Researcher: The target is an archaeal DUF2007 domain-containing protein, possibly just one domain of it: MRRIGGGGSTPSISIGGRPPRSRRGDSSAMEVILFVERASADKLKEILLKDDLVSRANVLFKDAKPLEKEGYYVRILGSEEQCRKALELARDLAEEVSGEERERVLKLLRSEDEEMLSGFSGVFQ

The starting design is a 63-residue minibinder: SKEEAFRKLEILVREFKKGKGGKYPIEDIINAFIINFMKHVPDADVDDLNRVKDIVLRVMAEQ

Computed backbone of the complex, before any changes:
Amino acid sequence: MRRIGGGGSTPSISIGGRPPRSRRGDSSAMEVILFVERASADKLKEILLKDDLVSRANVLFKDAKPLEKEGYYVRILGSEEQCRKALELARDLAEEVSGEERERVLKLLRSEDEEMLSGFSGVFQ
Amino acid sequence: SKEEAFRKLEILVREFKKGKGGKYPIEDIINAFIINFMKHVPDADVDDLNRVKDIVLRVMAEQ
């Protein structure tokens, strides 16, 4: 039996029905959702987009009005390092969104994106 | 395969440009195609998502 680097043979993904948590060194995309109040949104946007590391991630600001909140949801999609830096930079300006609220935000973002991409043909449901 | 997914992606971006090009900010377009790509390629990594962004930017910038 060949035994070379057995410590590195741990499966990266073991749960098919649930998104995996990020893992070090596999370049998996990580997705962080923040909420920022309207008064702080411009400052947060400037900080994130001027940062050399975070500006290379996908950063999206969406008005939170559809979920009846005053401000913006911010989705950061990138490497673990980019997402951790974004959380650090945002610490005093925004709150990380988790749990049920995170799932509602993700659902909203997906439905808006689907409408954008299939809007002219999507009415045939 | 991932290469087939990227080929399909480029076709979709070109069709989107013909129908809805100019109706949305480029950032929103990039986001929508990234999310769509991840639905079809659930194991996409950061390099794959950067490639999606690059394809969208290139196609949308063409004359």

How does it sit?

Modeller: All structures and binding effects here are computed, and none is an experimental measurement. The binder's F16, K20, Y24, A32, F33 and N36 gather around the target's M116, L117 and F120. On binder helix 2, N31 hydrogen-bonds to target R75 and D113, I34 rests on target N58, and K39 forms a salt bridge with target E114. On helix 3, L49 lies against target L77, and V46 makes a backbone hydrogen bond with target S27.

Researcher: What does D28S do, on binder helix 2?

Modeller: Predicted binding is essentially unchanged. The aspartate only grazes the target's L60, K62 and M116, and serine still grazes L60 and M116, so little seems to depend on this charge. D28 stays.

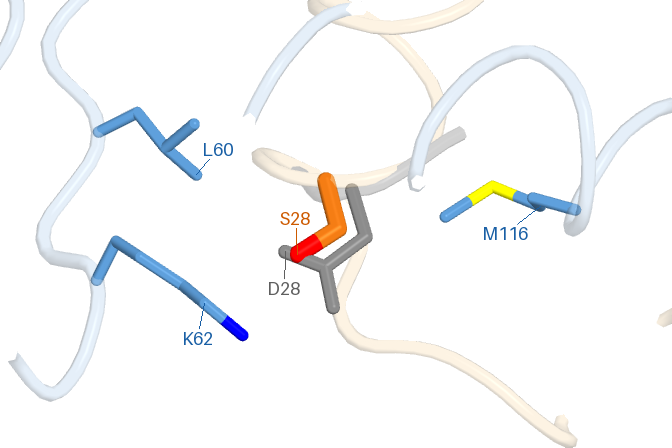
D28S beside target L60, K62 and M116, with the old side chain gray, the new one orange and target residues blue. These views use one predicted model apiece and draw its polar contacts as dashes; the text goes by what most predictions agree on, which may be fewer bonds.

Researcher: And K39Q, further along that helix?

Modeller: It makes no real difference to predicted binding. Neutral glutamine gives up the salt bridge to the target's E114 and only brushes its R110. Exposed salt bridges often add little, because water competes for both charges, and that may apply here. The design keeps K39.

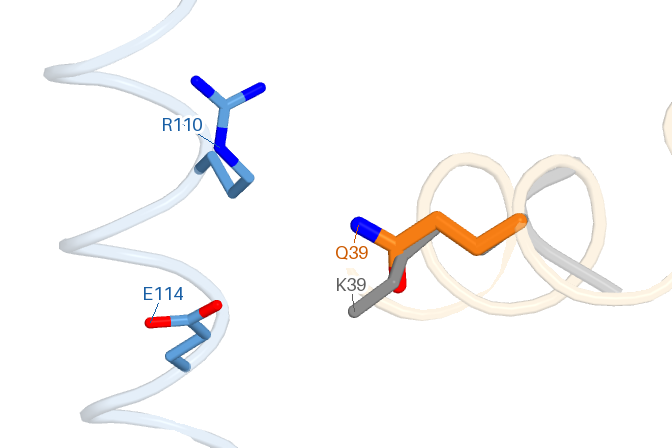
K39Q with target R110 and E114.

Researcher: What about F33A, also on helix 2?

Modeller: It is predicted to destabilize the complex. The phenylalanine lies against the target's L117, while the alanine design has no reliable placement. A methyl group is probably too small to fill this hydrophobic space, and the mutation is dropped.

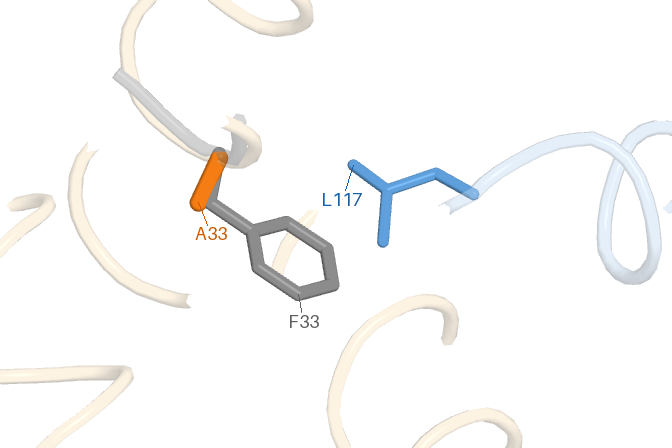
F33A with target L117.

Researcher: How does the neighboring I34Y fare?

Modeller: Predicted binding is weaker, so I34 remains. Isoleucine rests on N58, in a target strand. Tyrosine's long ring may not fit there, but the resulting pose is too uncertain to tell.

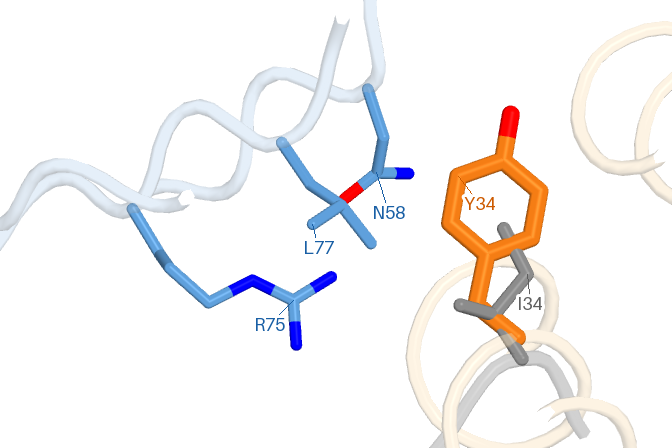
I34Y with target N58, R75 and L77.

Researcher: And I35Q, one position on?

Modeller: This is predicted to stabilize the complex, and it becomes the best design so far. Isoleucine skims the target's R75, R110 and D113; glutamine skims its E31, R75 and D113. Binder K20 also stops resting on target F120. An amide may suit these charged surroundings better than isoleucine, though such faint contacts don't explain the gain.

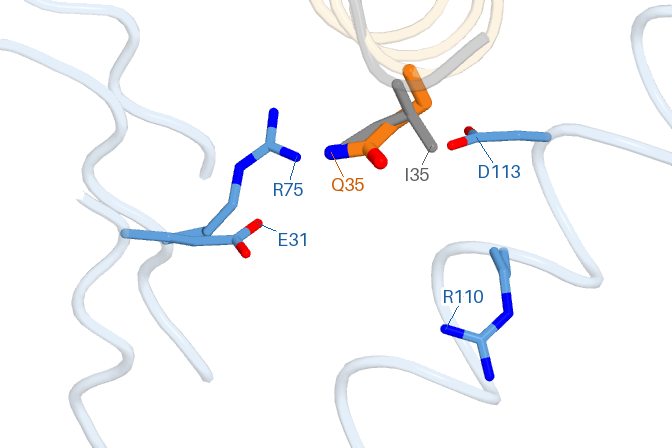
I35Q with target E31, R75, R110 and D113.

Researcher: What happens with E27D on that design?

Modeller: Predicted binding holds level. The binder's glutamate has no lasting contact with the target, and the shorter aspartate just brushes target L60. Binder K20 returns to target F120 without evident benefit. E27 stays.

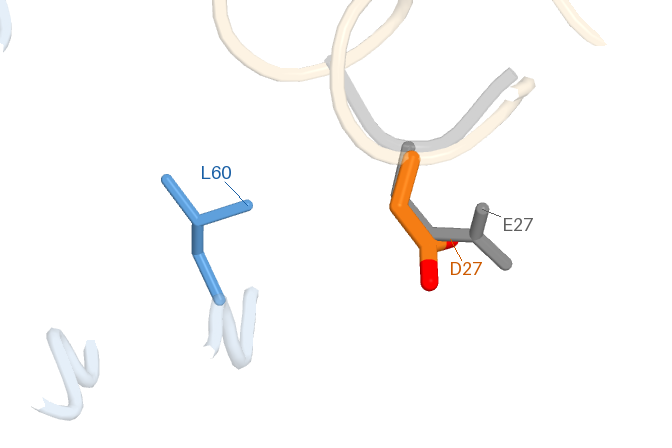
E27D with target L60.

Researcher: What about E15M/N36L/H40N, across helices 1 and 2?

Modeller: Predicted binding is stronger, making this the best design so far. Methionine settles on the target's F120, which glutamate hardly reached. Leucine keeps the old asparagine's contacts with target L117 and F124 and adds S121, while N40 lies on F124 as histidine did. Binder K20 regains target F120 but loses a hydrogen bond to the backbone of target S118. Covering a hydrophobic surface with nonpolar side chains plausibly helps, although no single mutation can take the credit.

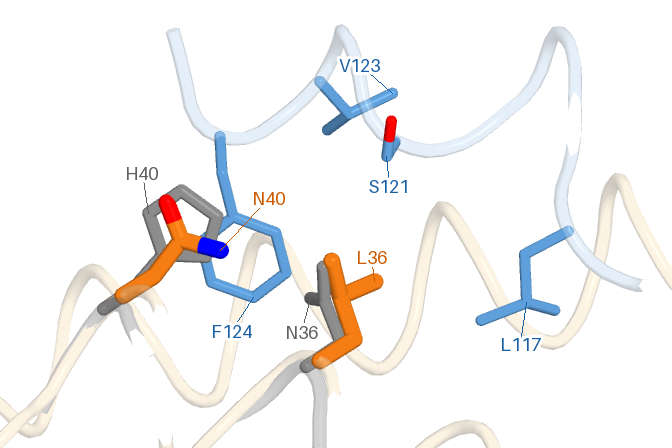
N36L and H40N with target L117, S121, V123 and F124.

Researcher: And F16Y/Y24L/Q35H, in helix 1, the following loop and helix 2?

Modeller: Together they are predicted to destabilize the complex, and none is kept. Y16 retains the target's M116 and L117 and adds F120, which binder K20 leaves. L24 meets target M116 as tyrosine did. H35 presses on target R110 and D113, where glutamine made only light contacts. These contacts don't account for the loss or single out a cause.

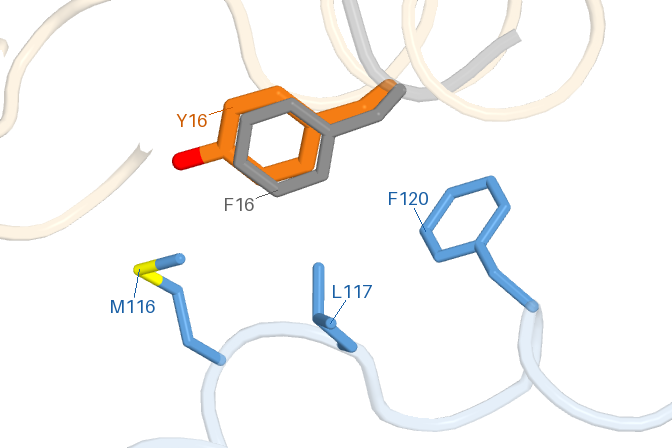
F16Y with target M116, L117 and F120.

Researcher: How does F33I do?

Modeller: It is predicted to stabilize the complex and is carried forward as the best design so far. Isoleucine meets the target's L117 just as phenylalanine did, and binder L12 now reaches target S121. Taken with the alanine result, this suggests the position needs hydrophobic bulk, and that a compact branched side chain lets the helices seat better than a ring does.

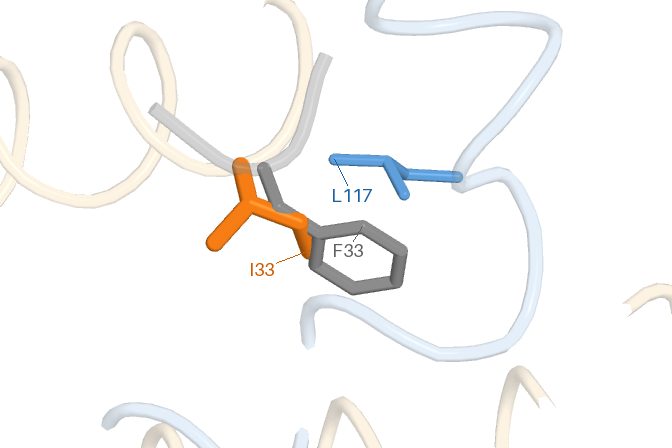
F33I with target L117.

Researcher: What about G19V, on helix 1?

Modeller: The predicted effect is negligible. Valine lies against the target's F120, which glycine scarcely reaches, but binder L12 loses target S121. The changes may offset each other, and G19 stays.

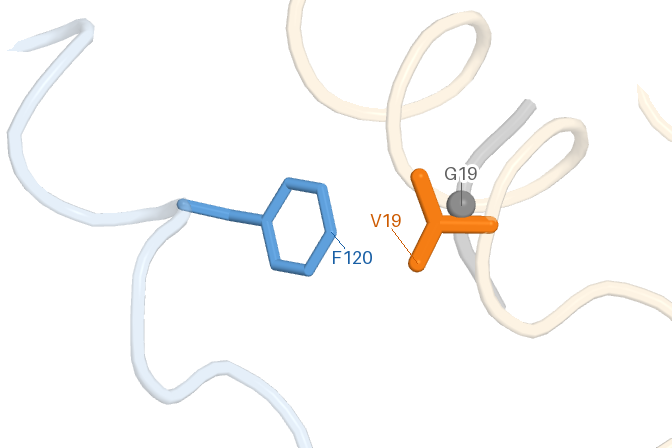
G19V with target F120.

Researcher: And D47E, on helix 3?

Modeller: Predicted binding stays where it is. Neither acidic side chain makes a persistent contact with the target, so the extra length has no obvious use. D47 is retained.

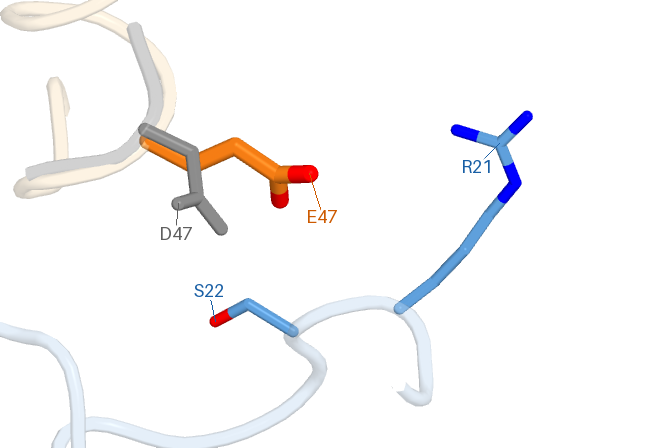
D47E with target R21 and S22.

Researcher: What does E27D/A32L do to helix 2?

Modeller: Predicted binding is much weaker, and the pair is discarded. Leucine contacts the same target residues as alanine, D113, M116 and L117, while D27 grazes target V59 and L60. Binder K53 gains a hydrogen bond to the backbone of target A57, but binder L12 loses target F120 and S121, and binder M15 loses F120. Since E27D alone was neutral in an earlier design, the likelier cause is leucine wedging into a tight space and lifting helix 1 away.

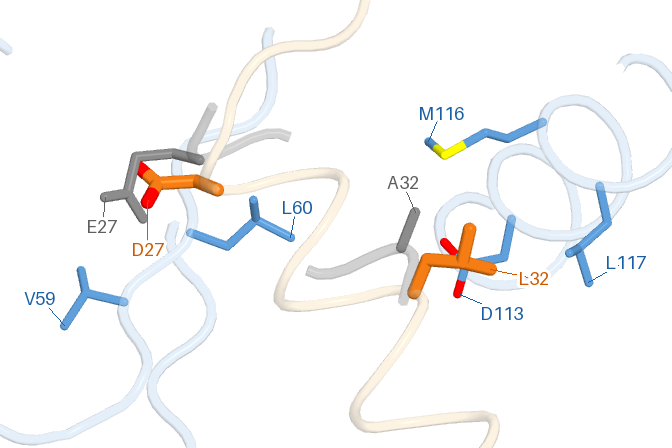
A32L and E27D with target V59, L60, D113, M116 and L117.

Researcher: How about K8R/Q35N/F37Y, on helices 1 and 2?

Modeller: The set leaves predicted binding about the same and is not adopted. N35 hydrogen-bonds to the target's R75 and D113, which glutamine only skimmed. However, K8 and F37 both rested on target F124, whereas R8 just grazes V123 and F124, and Y37 has no consistent contact. Binder N31 also packs less against target R75. Polar gains may be balancing lost packing.

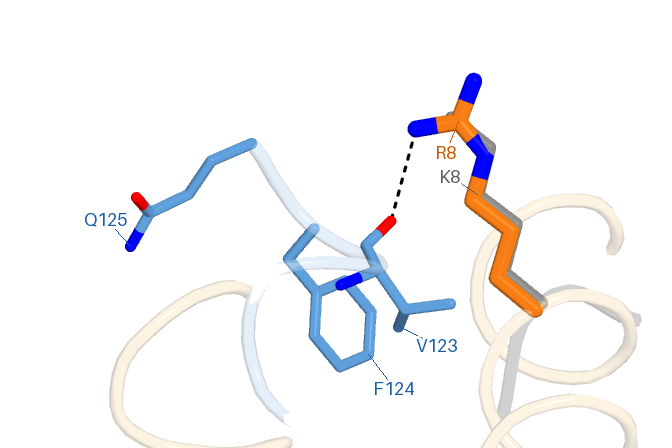
K8R with target V123, F124 and Q125.

Researcher: And F16M/F37W/L49E, one in each helix?

Modeller: They are predicted to destabilize the complex severely, so all are dropped. F16 covered the target's M116, L117 and F120, F37 its F124, and L49 its L77. The new design has no dependable pose. Losing a ring, enlarging another and putting a charge against leucine could each hurt, but their effects can't be separated.

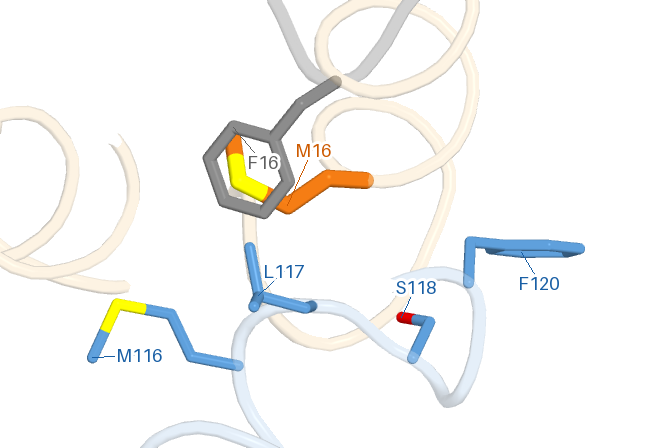
F16M with target M116, L117, S118 and F120.

Researcher: What comes of L12A/M38E, on helices 1 and 2?

Modeller: Far weaker predicted binding, and neither is kept. L12 lay across the target's F120, S121 and V123, and M38 lightly touched its L77. The mutant can't be placed with confidence. Alanine presumably leaves a gap, and glutamate may bring charge into a nonpolar spot; either or both could be responsible.

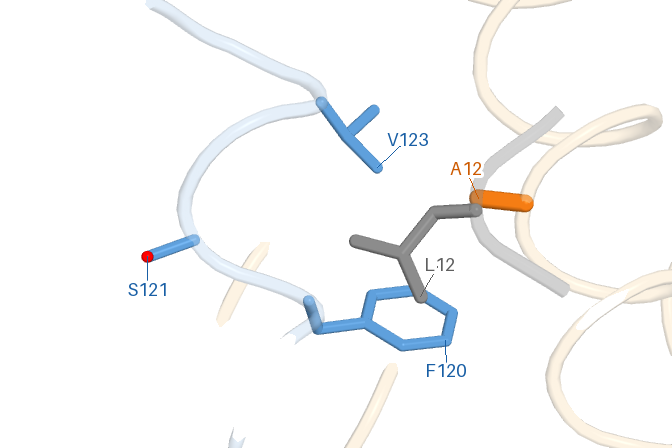
L12A with target F120, S121 and V123.

Researcher: What about N31S/Q35W, a turn apart on helix 2?

Modeller: Predicted binding is stronger, and this is now the best design so far. Serine preserves the contact with the target's L60 and the hydrogen bond to R75, though it no longer packs against that arginine. Tryptophan spreads over target R110, D113, E114 and L117, where glutamine had only glancing contacts. Binder V46 loses some packing on target S27. The broad ring can cover both leucine and the carbon stems of charged side chains, which may explain the gain, but serine could contribute too.

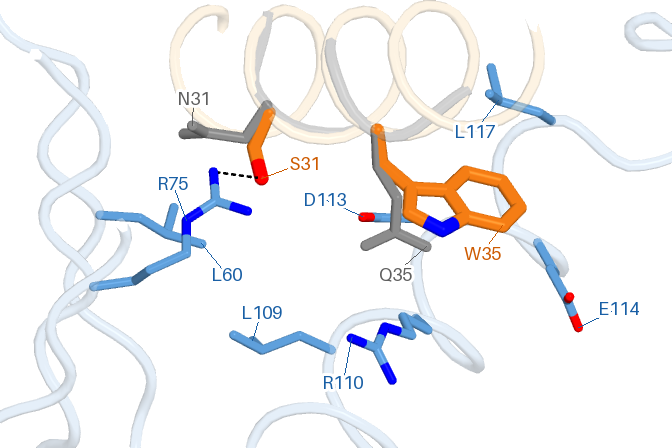
N31S and Q35W with target L60, R75, L109, R110, D113, E114 and L117.

Researcher: And D28N?

Modeller: There is no appreciable change in predicted binding. Both side chains just brush the target's L60 and M116, and binder V46 recovers its packing on target S27. As with serine, removing this charge seems immaterial, so D28 stays.

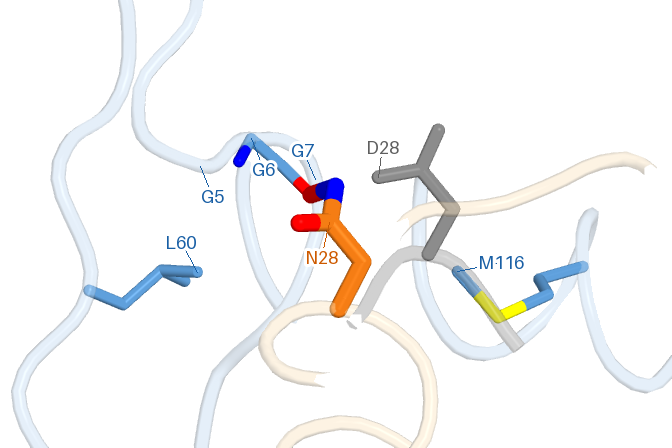
D28N with target G5, G6, G7, L60 and M116.

Researcher: How does I34L/W35I fare?

Modeller: The pair is predicted to destabilize the complex and is set aside. L34 keeps the target's N58 and adds L77, which binder L49 loses. I35 turns to target R75 and L77, leaving the tryptophan's patch on R110, D113, E114 and L117. Giving up that coverage is a plausible cost, although I34L may share the blame.

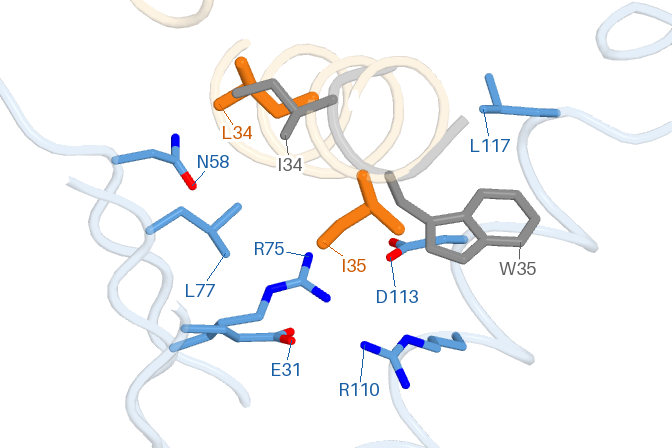
W35I and I34L with target E31, N58, R75, L77, R110, D113 and L117.

Researcher: And I34L/L36A/D45A, in helix 2 and the loop after it?

Modeller: Predicted binding is weaker, so these are not kept. L34 again adds the target's L77 to N58. Leucine at binder position 36 sat against target L117, S121 and F124, but alanine only grazes L117 and F124. A45 merely brushes target S27 and S28, where aspartate rested on S27, and binder I33 loses target L117. Thinner hydrophobic packing is a reasonable explanation, though no mutation is isolated.

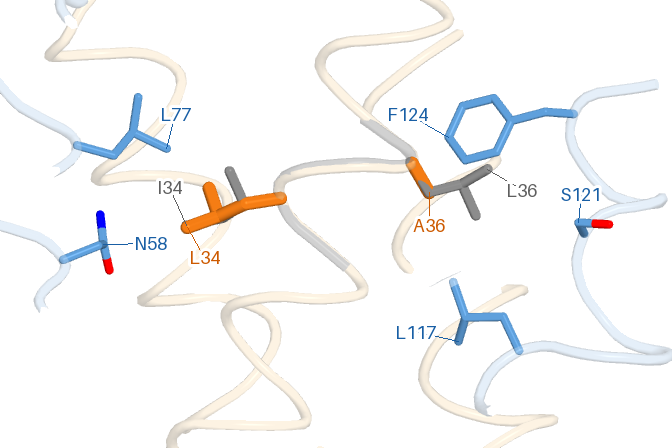
L36A and I34L with target N58, L77, L117, S121 and F124.

Researcher: Which design is best overall?

Modeller: The one carrying E15M/N31S/F33I/Q35W/N36L/H40N, where position 35 began as isoleucine. Its predicted binding is much stronger than the starting design's, and its interface is modelled with confidence.

Its sequence is: SKEEAFRKLEILVRMFKKGKGGKYPIEDIISAIIWLFMKNVPDADVDDLNRVKDIVLRVMAEQ

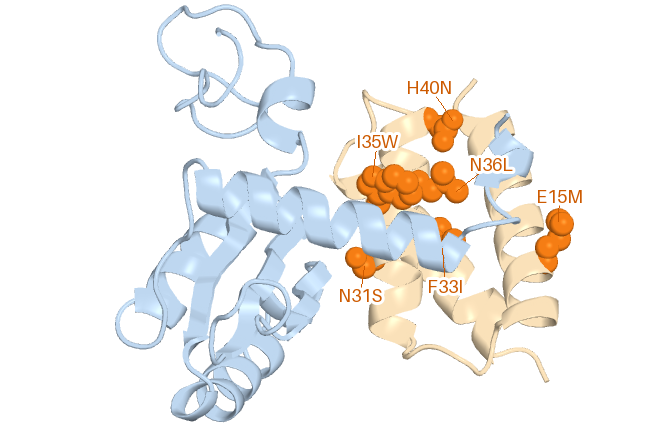
The final complex, with the target pale blue, the binder pale orange and side chains that differ from the start as orange spheres.

Researcher: So what does this target want from a binder?

Modeller: The predictions favor close nonpolar coverage of the target's M116, L117, F120, V123 and F124. The binder supplies it with L12, M15, F16, I33 and L36, flanked by K8, L9, K20, Y24 and N40. Size appears to matter: binder position 32 suits a small alanine, 33 does best with isoleucine among those tried, and 35 accommodates a broad tryptophan over target R110, D113, E114 and L117.

On the target's strands, the favored design has a small polar S31 hydrogen-bonding to target R75, I34 on target N58, and nonpolar M38 and L49 on target L77. The binder's V46 backbone holds target S27. The substitutions tried at binder positions 19, 27, 28, 39 and 47 make little predicted difference on their own.

The predictions argue against alanine at binder position 33 and tyrosine at 34. With less certainty, because those mutations came in groups, they also discourage enlarging A32, shrinking L12, W35 or L36, replacing F16, and placing acidic side chains against the target's L77.